The starting design is a helical minibinder of 91 residues that lays its second and fourth helices against small ribosomal subunit protein uS15 from Leptospira borgpetersenii serovar Hardjo-bovis. Every structure and outcome here is computed; nothing was measured in a lab.

Target sequence: MIAAEQKKQIISNFARKAGDTGSTEVQIALIDARIKELNEHFKSHKKDFHSKTGLLRLVGKRKKLLDYLKRTELDRYKKLIETLGLRK

Starting binder: SEAEEIVRLINRAARYVEAGDRKGAEDDINSIFELIPVVLYMELDELERIRDALKEYVKLLKEKGLKEELKDAKLLYKFMSERVEEKKANQ

The predicted pose of the binder on its target:
């Protein structure tokens, strides 16, 4: 579970403009934070099939949004994947 | 490459299954879940190699009657098959 303060910080860091809580970058960043939480959970709960299913679902959702951003706003895409430390 | 690493993990898991070492196979398959986020940036041929290796692993698990291990393997196979279909549709 992402804490409310962490969520607020993510929104602030990735917003395109003041008050932006739903831009593509914000959505991707929030999903990325959740994926990282699930990865940590999985390391200590390796037989939790539901967590594995959830992980794969979020990875797919993040890719869908990243593909959209890459297709529509390539420079924003490049900055975002660098900021989040995603491969390539 | 990470694709080669994933294929190596699948193949080693298969060798563990054939040797009766279910724990070794489980550990190798679980390692793949940690690599899954990078799969989404792979080329079609890399995705197909992983999908095909998982197909053979699923077949092996069915032959051995390893129903619990089959859950994770089928999940991965479905995920990779979907990624192959997406990549083909986008080319």
């Amino acid at each position: 579970m992402i804490a409310a303060e962490q969520k607020k910080q993510i929104i602030s860091n990735f917003a395109r403009k003041a008050g932006d809580t739903g831009s593509t970058e914000v959505q991707i960043a929030l999903i990325d934070a959740r994926i990282k939480e699930l990865n940590e959970h999985f390391k200590s709960h390796k037989k939790d099939f539901h967590s594995k299913t959830g992980l794969l679902r979020l990875v797919g959702k993040r890719k869908k949004l990243l593909d959209y951003l890459k297709r529509t706003e390539l420079d924003r895409y490049k900055k975002l994947i660098e900021t989040l430390g995603l491969r390539k | 490459s990470e694709a080669e690493e994933i294929v190596r993990l699948i193949n080693r898991a298969a060798r563990y299954v054939e040797a009766g070492d279910r724990k070794g196979a489980e550990d190798d398959i679980n390692s793949i879940f940690e690599l899954i986020p990078v799969v989404l940036y792979m080329e079609l041929d890399e995705l197909e190699r992983i999908r095909d290796a998982l197909k053979e692993y699923v077949k092996l698990l069915k032959e051995k009657g390893l129903k619990e291990e089959l859950k994770d393997a089928k999940l991965l196979y479905k995920f990779m098959s979907e990624r192959v279909e997406e990549k083909k549709a986008n080319q």

The binder's Phe33, Ile36, Leu75 and Phe79 gather around the target's Leu56. Beside this hydrophobic cluster, target Lys52 takes a hydrogen bond from binder Asn30 and a salt bridge from binder Asp72. Each step changes the incumbent, the best design so far.

## Step 1: E34W and F79W

With E34W and F79W, the design probably underperforms in silico. Binder Glu34 only grazes target Lys43, whereas Trp34 rests against the target's Phe42 and Lys46. On helix 4, Trp79 keeps the contact with target Leu56, hydrogen-bonds to its backbone and reaches Val59. However, binder Lys71 and Leu75 lose target Phe49, so the larger rings may disturb how that helix sits. Neither change is kept.

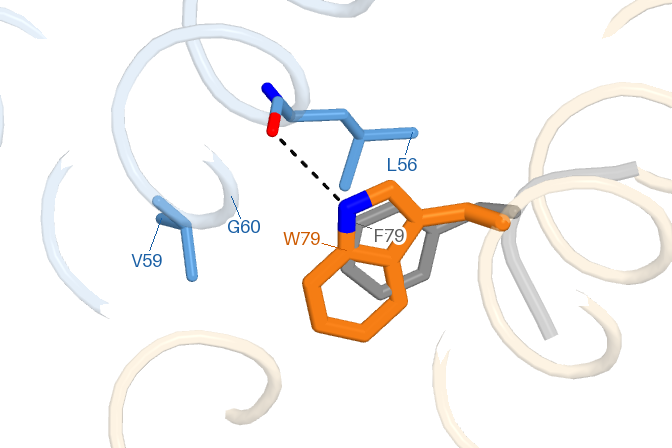
F79W beside target Leu56, Val59 and Gly60, with the old side chain gray, the new one orange and target residues blue. Throughout, dashed lines are the polar contacts of just the one model drawn; the text goes by what most predictions agree on, which may be fewer bonds.

## Step 2: N30F, Y41F and K71R

Together, N30F, Y41F and K71R leave the prediction about level, and the starting design stays. Binder position 30 trades its hydrogen bond to target Lys52 for contact with Phe42 and Lys46. Binder Phe41, replacing a loosely placed tyrosine, settles against the target's Ile81 and Leu86 through Lys88. Arg71 meets target Phe49 as the lysine does. Gains and costs may be cancelling.

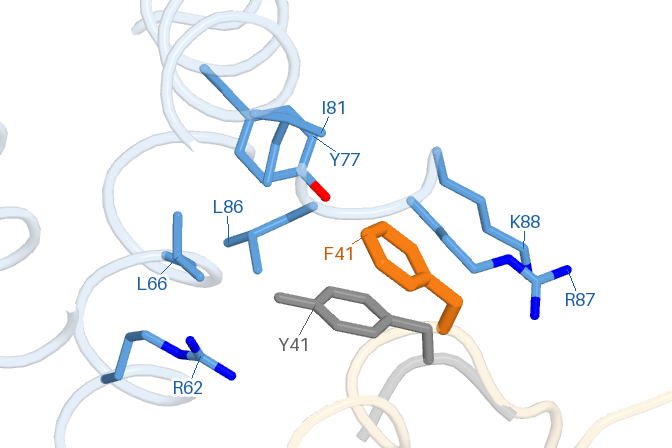
Y41F among target residues including Leu66, Ile81, Leu86 and Arg87.

## Step 3: F33D and I36D

The pair F33D and I36D comes out far behind in the prediction and is discarded. In the incumbent, these helix 2 residues both cover target Leu56, with Phe33 also against target Lys52 and Ile36 against target Val59. The variant cannot be placed reliably, so there are no new contacts to read. Burying charges on a greasy surface means stripping away their water with little in return, a likely reason for the drop.

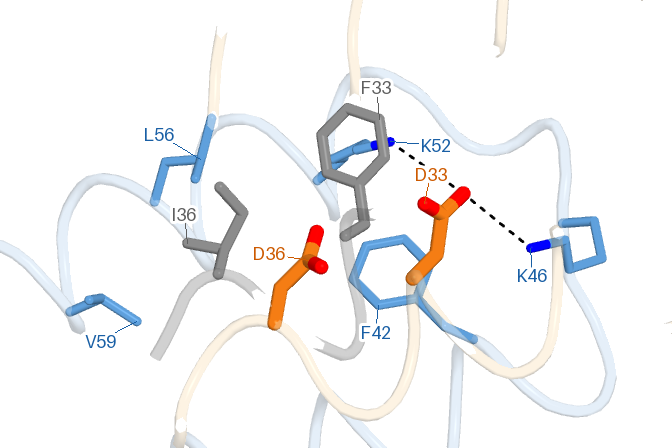
F33D and I36D, with target Lys52, Leu56 and Val59 among the residues drawn.

## Step 4: N30E and K71S

Combining N30E with K71S underperforms in silico. Binder Glu30 turns the hydrogen bond with target Lys52 into a salt bridge and also touches the target's Phe42 and Lys46. Binder Ser71, though shorter than lysine, still meets target Phe49. These contacts do not explain the loss, and the incumbent stands.

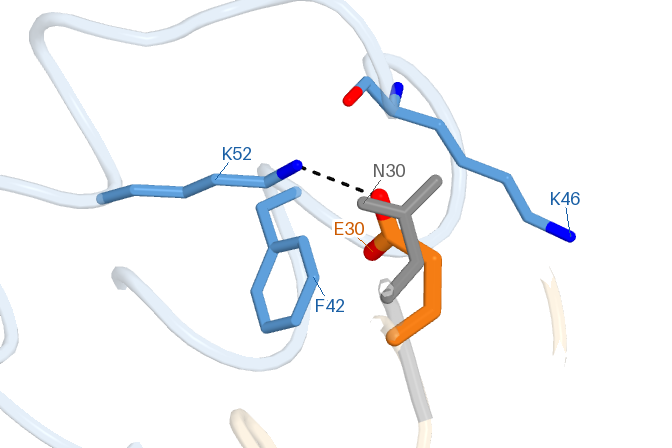
N30E near the target's Phe42, Lys46 and Lys52.

## Step 5: D72Q

The single change D72Q makes little difference to the prediction and is not adopted. On helix 4, glutamine replaces the salt bridge to target Lys52 with a hydrogen bond and adds contact with target Phe49. Elsewhere, binder Glu26 loses its salt bridge while binder Asn30 and Tyr41 gain hydrogen bonds to the target backbone. A charge at binder position 72 appears dispensable.

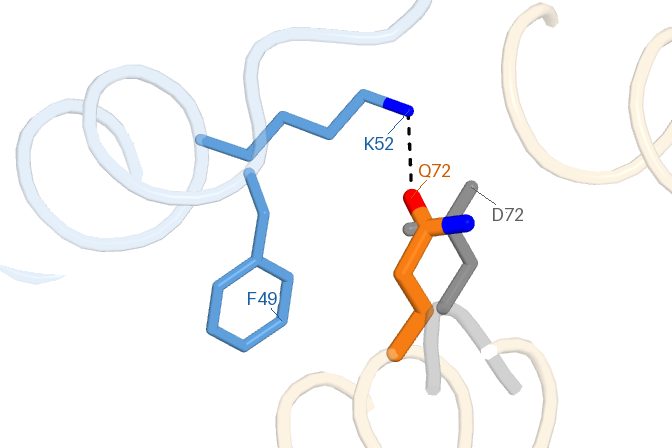
D72Q alongside target Phe49 and Lys52.

## Step 6: E2Y, I36F and V38E

A design carrying E2Y, I36F and V38E roughly ties with the incumbent in silico. Binder Tyr2 hydrogen-bonds to target Arg87 in place of a salt bridge. Phe36 keeps target Leu56 but loses Val59, which binder Pro37 picks up. Binder position 38 swaps contact with target Arg87 for a salt bridge to Lys88. These look like even trades, and none carries forward.

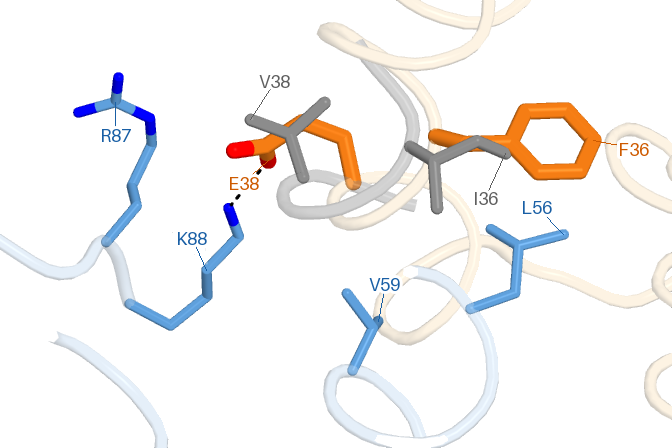
I36F and V38E with target Leu56, Val59, Arg87 and Lys88.

## Step 7: N30F

On its own, N30F probably comes out behind in the prediction, so it is dropped. The binder again exchanges its hydrogen bond to target Lys52 for ring contacts with the target's Phe42 and Lys46, and this time it shifts on the target. The ring may be too bulky here, which would fit a hidden cost in step 2.

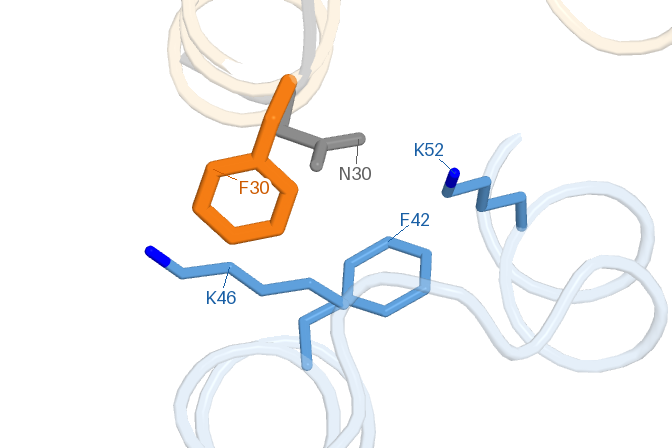
N30F beside target Phe42, Lys46 and Lys52.

## Step 8: F33W, D72E and E86Y

The trio F33W, D72E and E86Y underperforms in silico and is set aside. Binder Trp33 adds target Leu55 to the phenylalanine's contacts. Glu72 keeps the salt bridge to target Lys52 but no longer lies against it. Tyr86 leans on target Lys63, which the glutamate only skims, and hydrogen-bonds to target Asp67.

Meanwhile, binder Glu26, Asn30 and Ile36 lose their respective links to target Lys47, Lys52 and Leu56. Those losses may outweigh the additions, though no single change can be blamed.

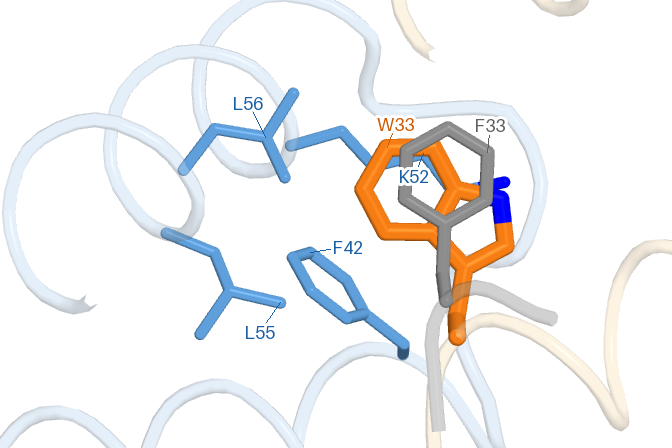
F33W with target Phe42, Lys52, Leu55 and Leu56.

## Step 9: Y41F

Taken alone, Y41F outperforms the starting design in silico and gives a new incumbent. Binder Tyr41 only brushes the target's Leu66, Tyr77, Leu86 and Arg87, while Phe41 sits against the last two. The sole chemical difference is a hydroxyl group. Without its need for water or a hydrogen-bond partner, the ring presumably fits this largely nonpolar corner more easily.

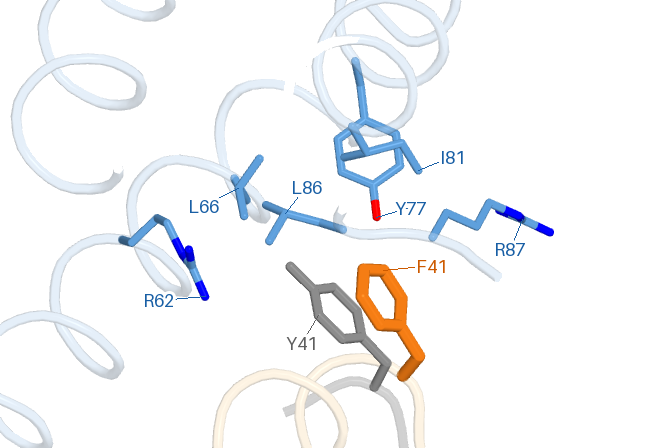
Y41F near target Leu66, Tyr77, Leu86 and Arg87.

## Step 10: E2P and R83Q

Adding E2P and R83Q puts the design ahead in the prediction, and both are kept. By now binder position 2 has no stable target contact, as either glutamate or proline. On helix 4, Gln83 touches target Lys63 just as arginine does, and binder Glu86 gains a salt bridge to target Lys64. Removing a positive charge near these lysines may ease repulsion, and proline can suit the start of a helix, but their effects cannot be separated.

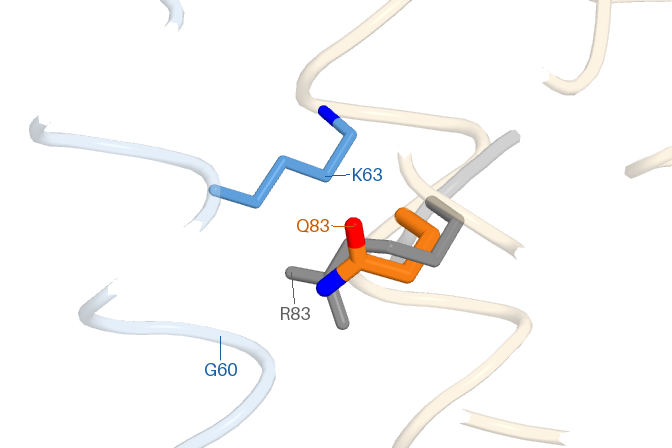
R83Q next to target Gly60 and Lys63.

## Step 11: N30V, L40P and K71R

With N30V, L40P and K71R, the design comes out slightly ahead in the prediction and becomes the incumbent. Binder Val30 gives up the hydrogen bond to target Lys52, keeps a contact with Phe42 and adds Lys46, with less bulk than phenylalanine. Pro40 touches target Val59 and Lys63, where leucine touches Lys63 and Leu66. Arg71 stays on target Phe49. Binder Glu26 moves against target Lys46 and Lys47, while binder Glu86 loses its salt bridge. The small gain belongs to the combination.

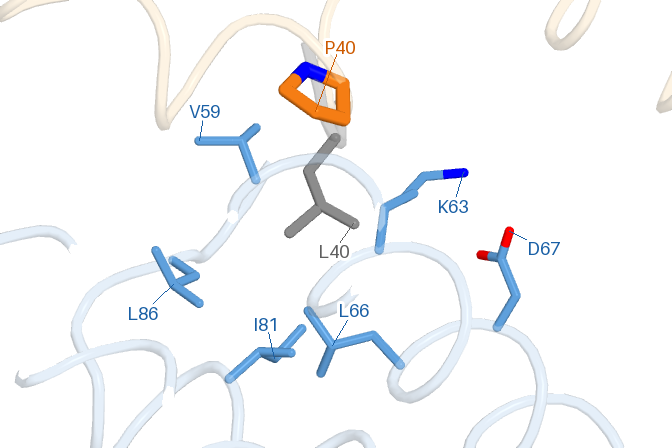
L40P with target residues including Val59, Lys63 and Leu66.

## Step 12: V38Y and K62R

The prediction hardly moves with V38Y and K62R, and neither is retained. Binder Val38 has no lasting target contact in the incumbent, while Tyr38 reaches target Lys88. Binder position 62, on helix 3, makes no stable contact either way. Touching the target's terminal residue, which is probably mobile, may be worth little.

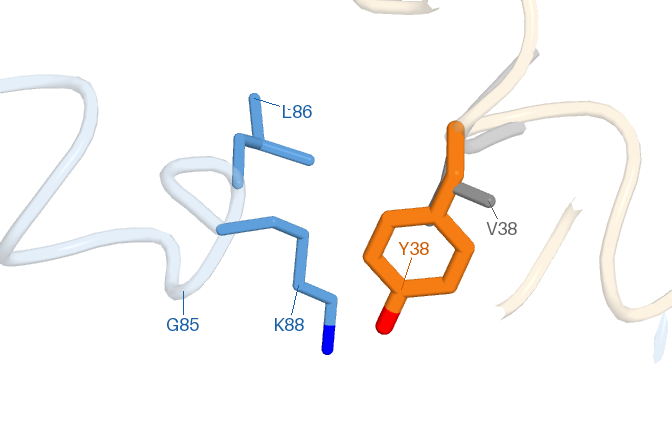
V38Y near target Gly85, Leu86 and Lys88.

## Step 13: P2E and V30N

The reversions P2E and V30N finish about even in silico, so the incumbent remains. Binder position 2 still has no settled partner. Asn30 regains its hydrogen bond to target Lys52 and keeps Phe42, but loses Lys46. This hints that Pro2 and Val30 contribute little to the earlier gains, although opposing effects could cancel.

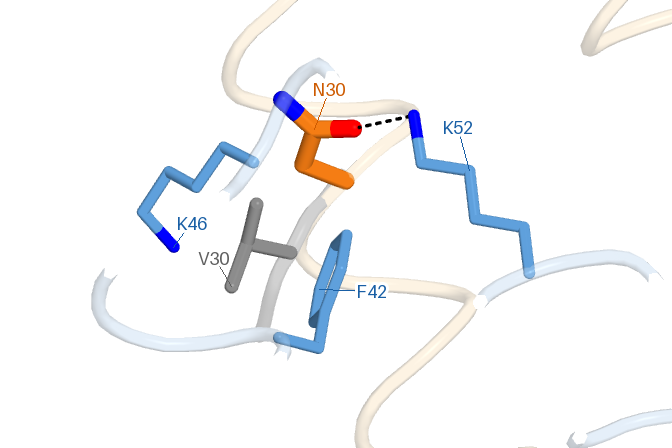
V30N beside the target's Phe42, Lys46 and Lys52.

## Step 14: E26D and L75Q

Introducing E26D and L75Q produces a near draw in the prediction, and the incumbent is unchanged. The shorter binder Asp26 loses the salt bridge to target Lys47, scarcely reaching it. Gln75 keeps leucine's contacts with target Phe49 and Leu56, loses Lys52 and hydrogen-bonds to Thr53. That bond, with a new salt bridge from binder Glu34 to target Lys43, may offset the losses.

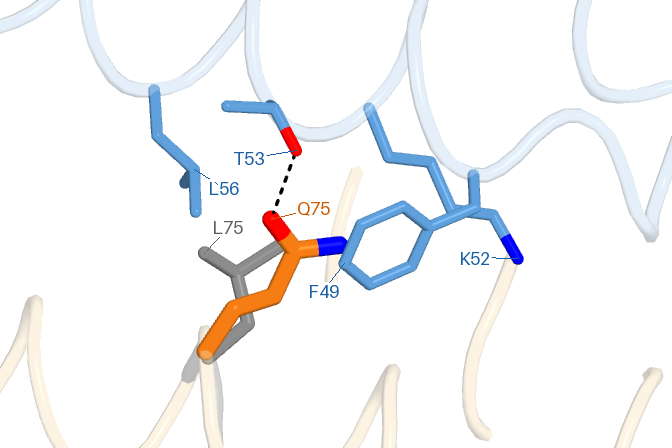
L75Q among target Phe49, Lys52, Thr53 and Leu56.

## What this target wants

The best design is the one from step 11, carrying E2P, N30V, L40P, Y41F, K71R and R83Q. It far outperforms the start in silico, and its interface is predicted with confidence.

Final binder: SPAEEIVRLINRAARYVEAGDRKGAEDDIVSIFELIPVVPFMELDELERIRDALKEYVKLLKEKGLKEELRDAKLLYKFMSEQVEEKKANQ

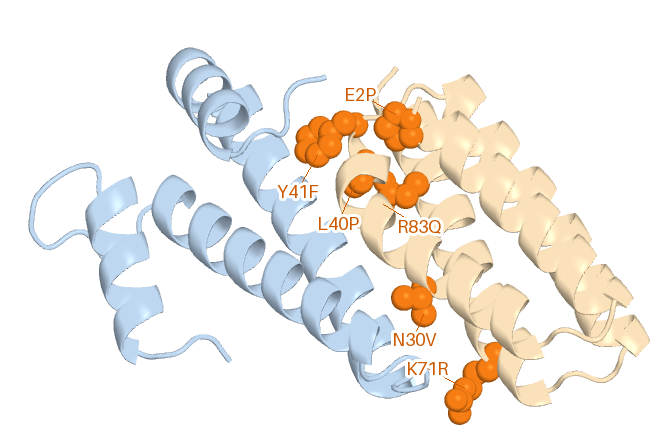
The final complex, with the target pale blue, the binder pale orange and side chains that differ from the start as orange spheres.

The predictions favor hydrophobic cover over the target's Leu56 and Val59, supplied by binder Phe33, Ile36, Leu75 and Phe79 and extended by Pro37 and Pro40. They prefer phenylalanine to tyrosine at binder position 41, facing target Leu66 and Leu86. That is the only gain traced to a single change.

Around this core, the target's lysines meet acidic partners: binder Asp27 pairs with Lys46, Glu26 and Glu68 with Lys47, and Asp72 with Lys52. This rim looks forgiving. Glutamine is tolerated at binder position 72 and, in combination, at 75. Valine or asparagine serves at 30, and a neutral residue at 83 may help.

Above all, the predictions argue against putting acids at binder positions 33 and 36 together. They also suggest caution with phenylalanine at 30 and with tryptophan at 33, 34 or 79, although the tryptophans appear only alongside other changes. Larger side chains repeatedly add contacts here without improving predicted binding.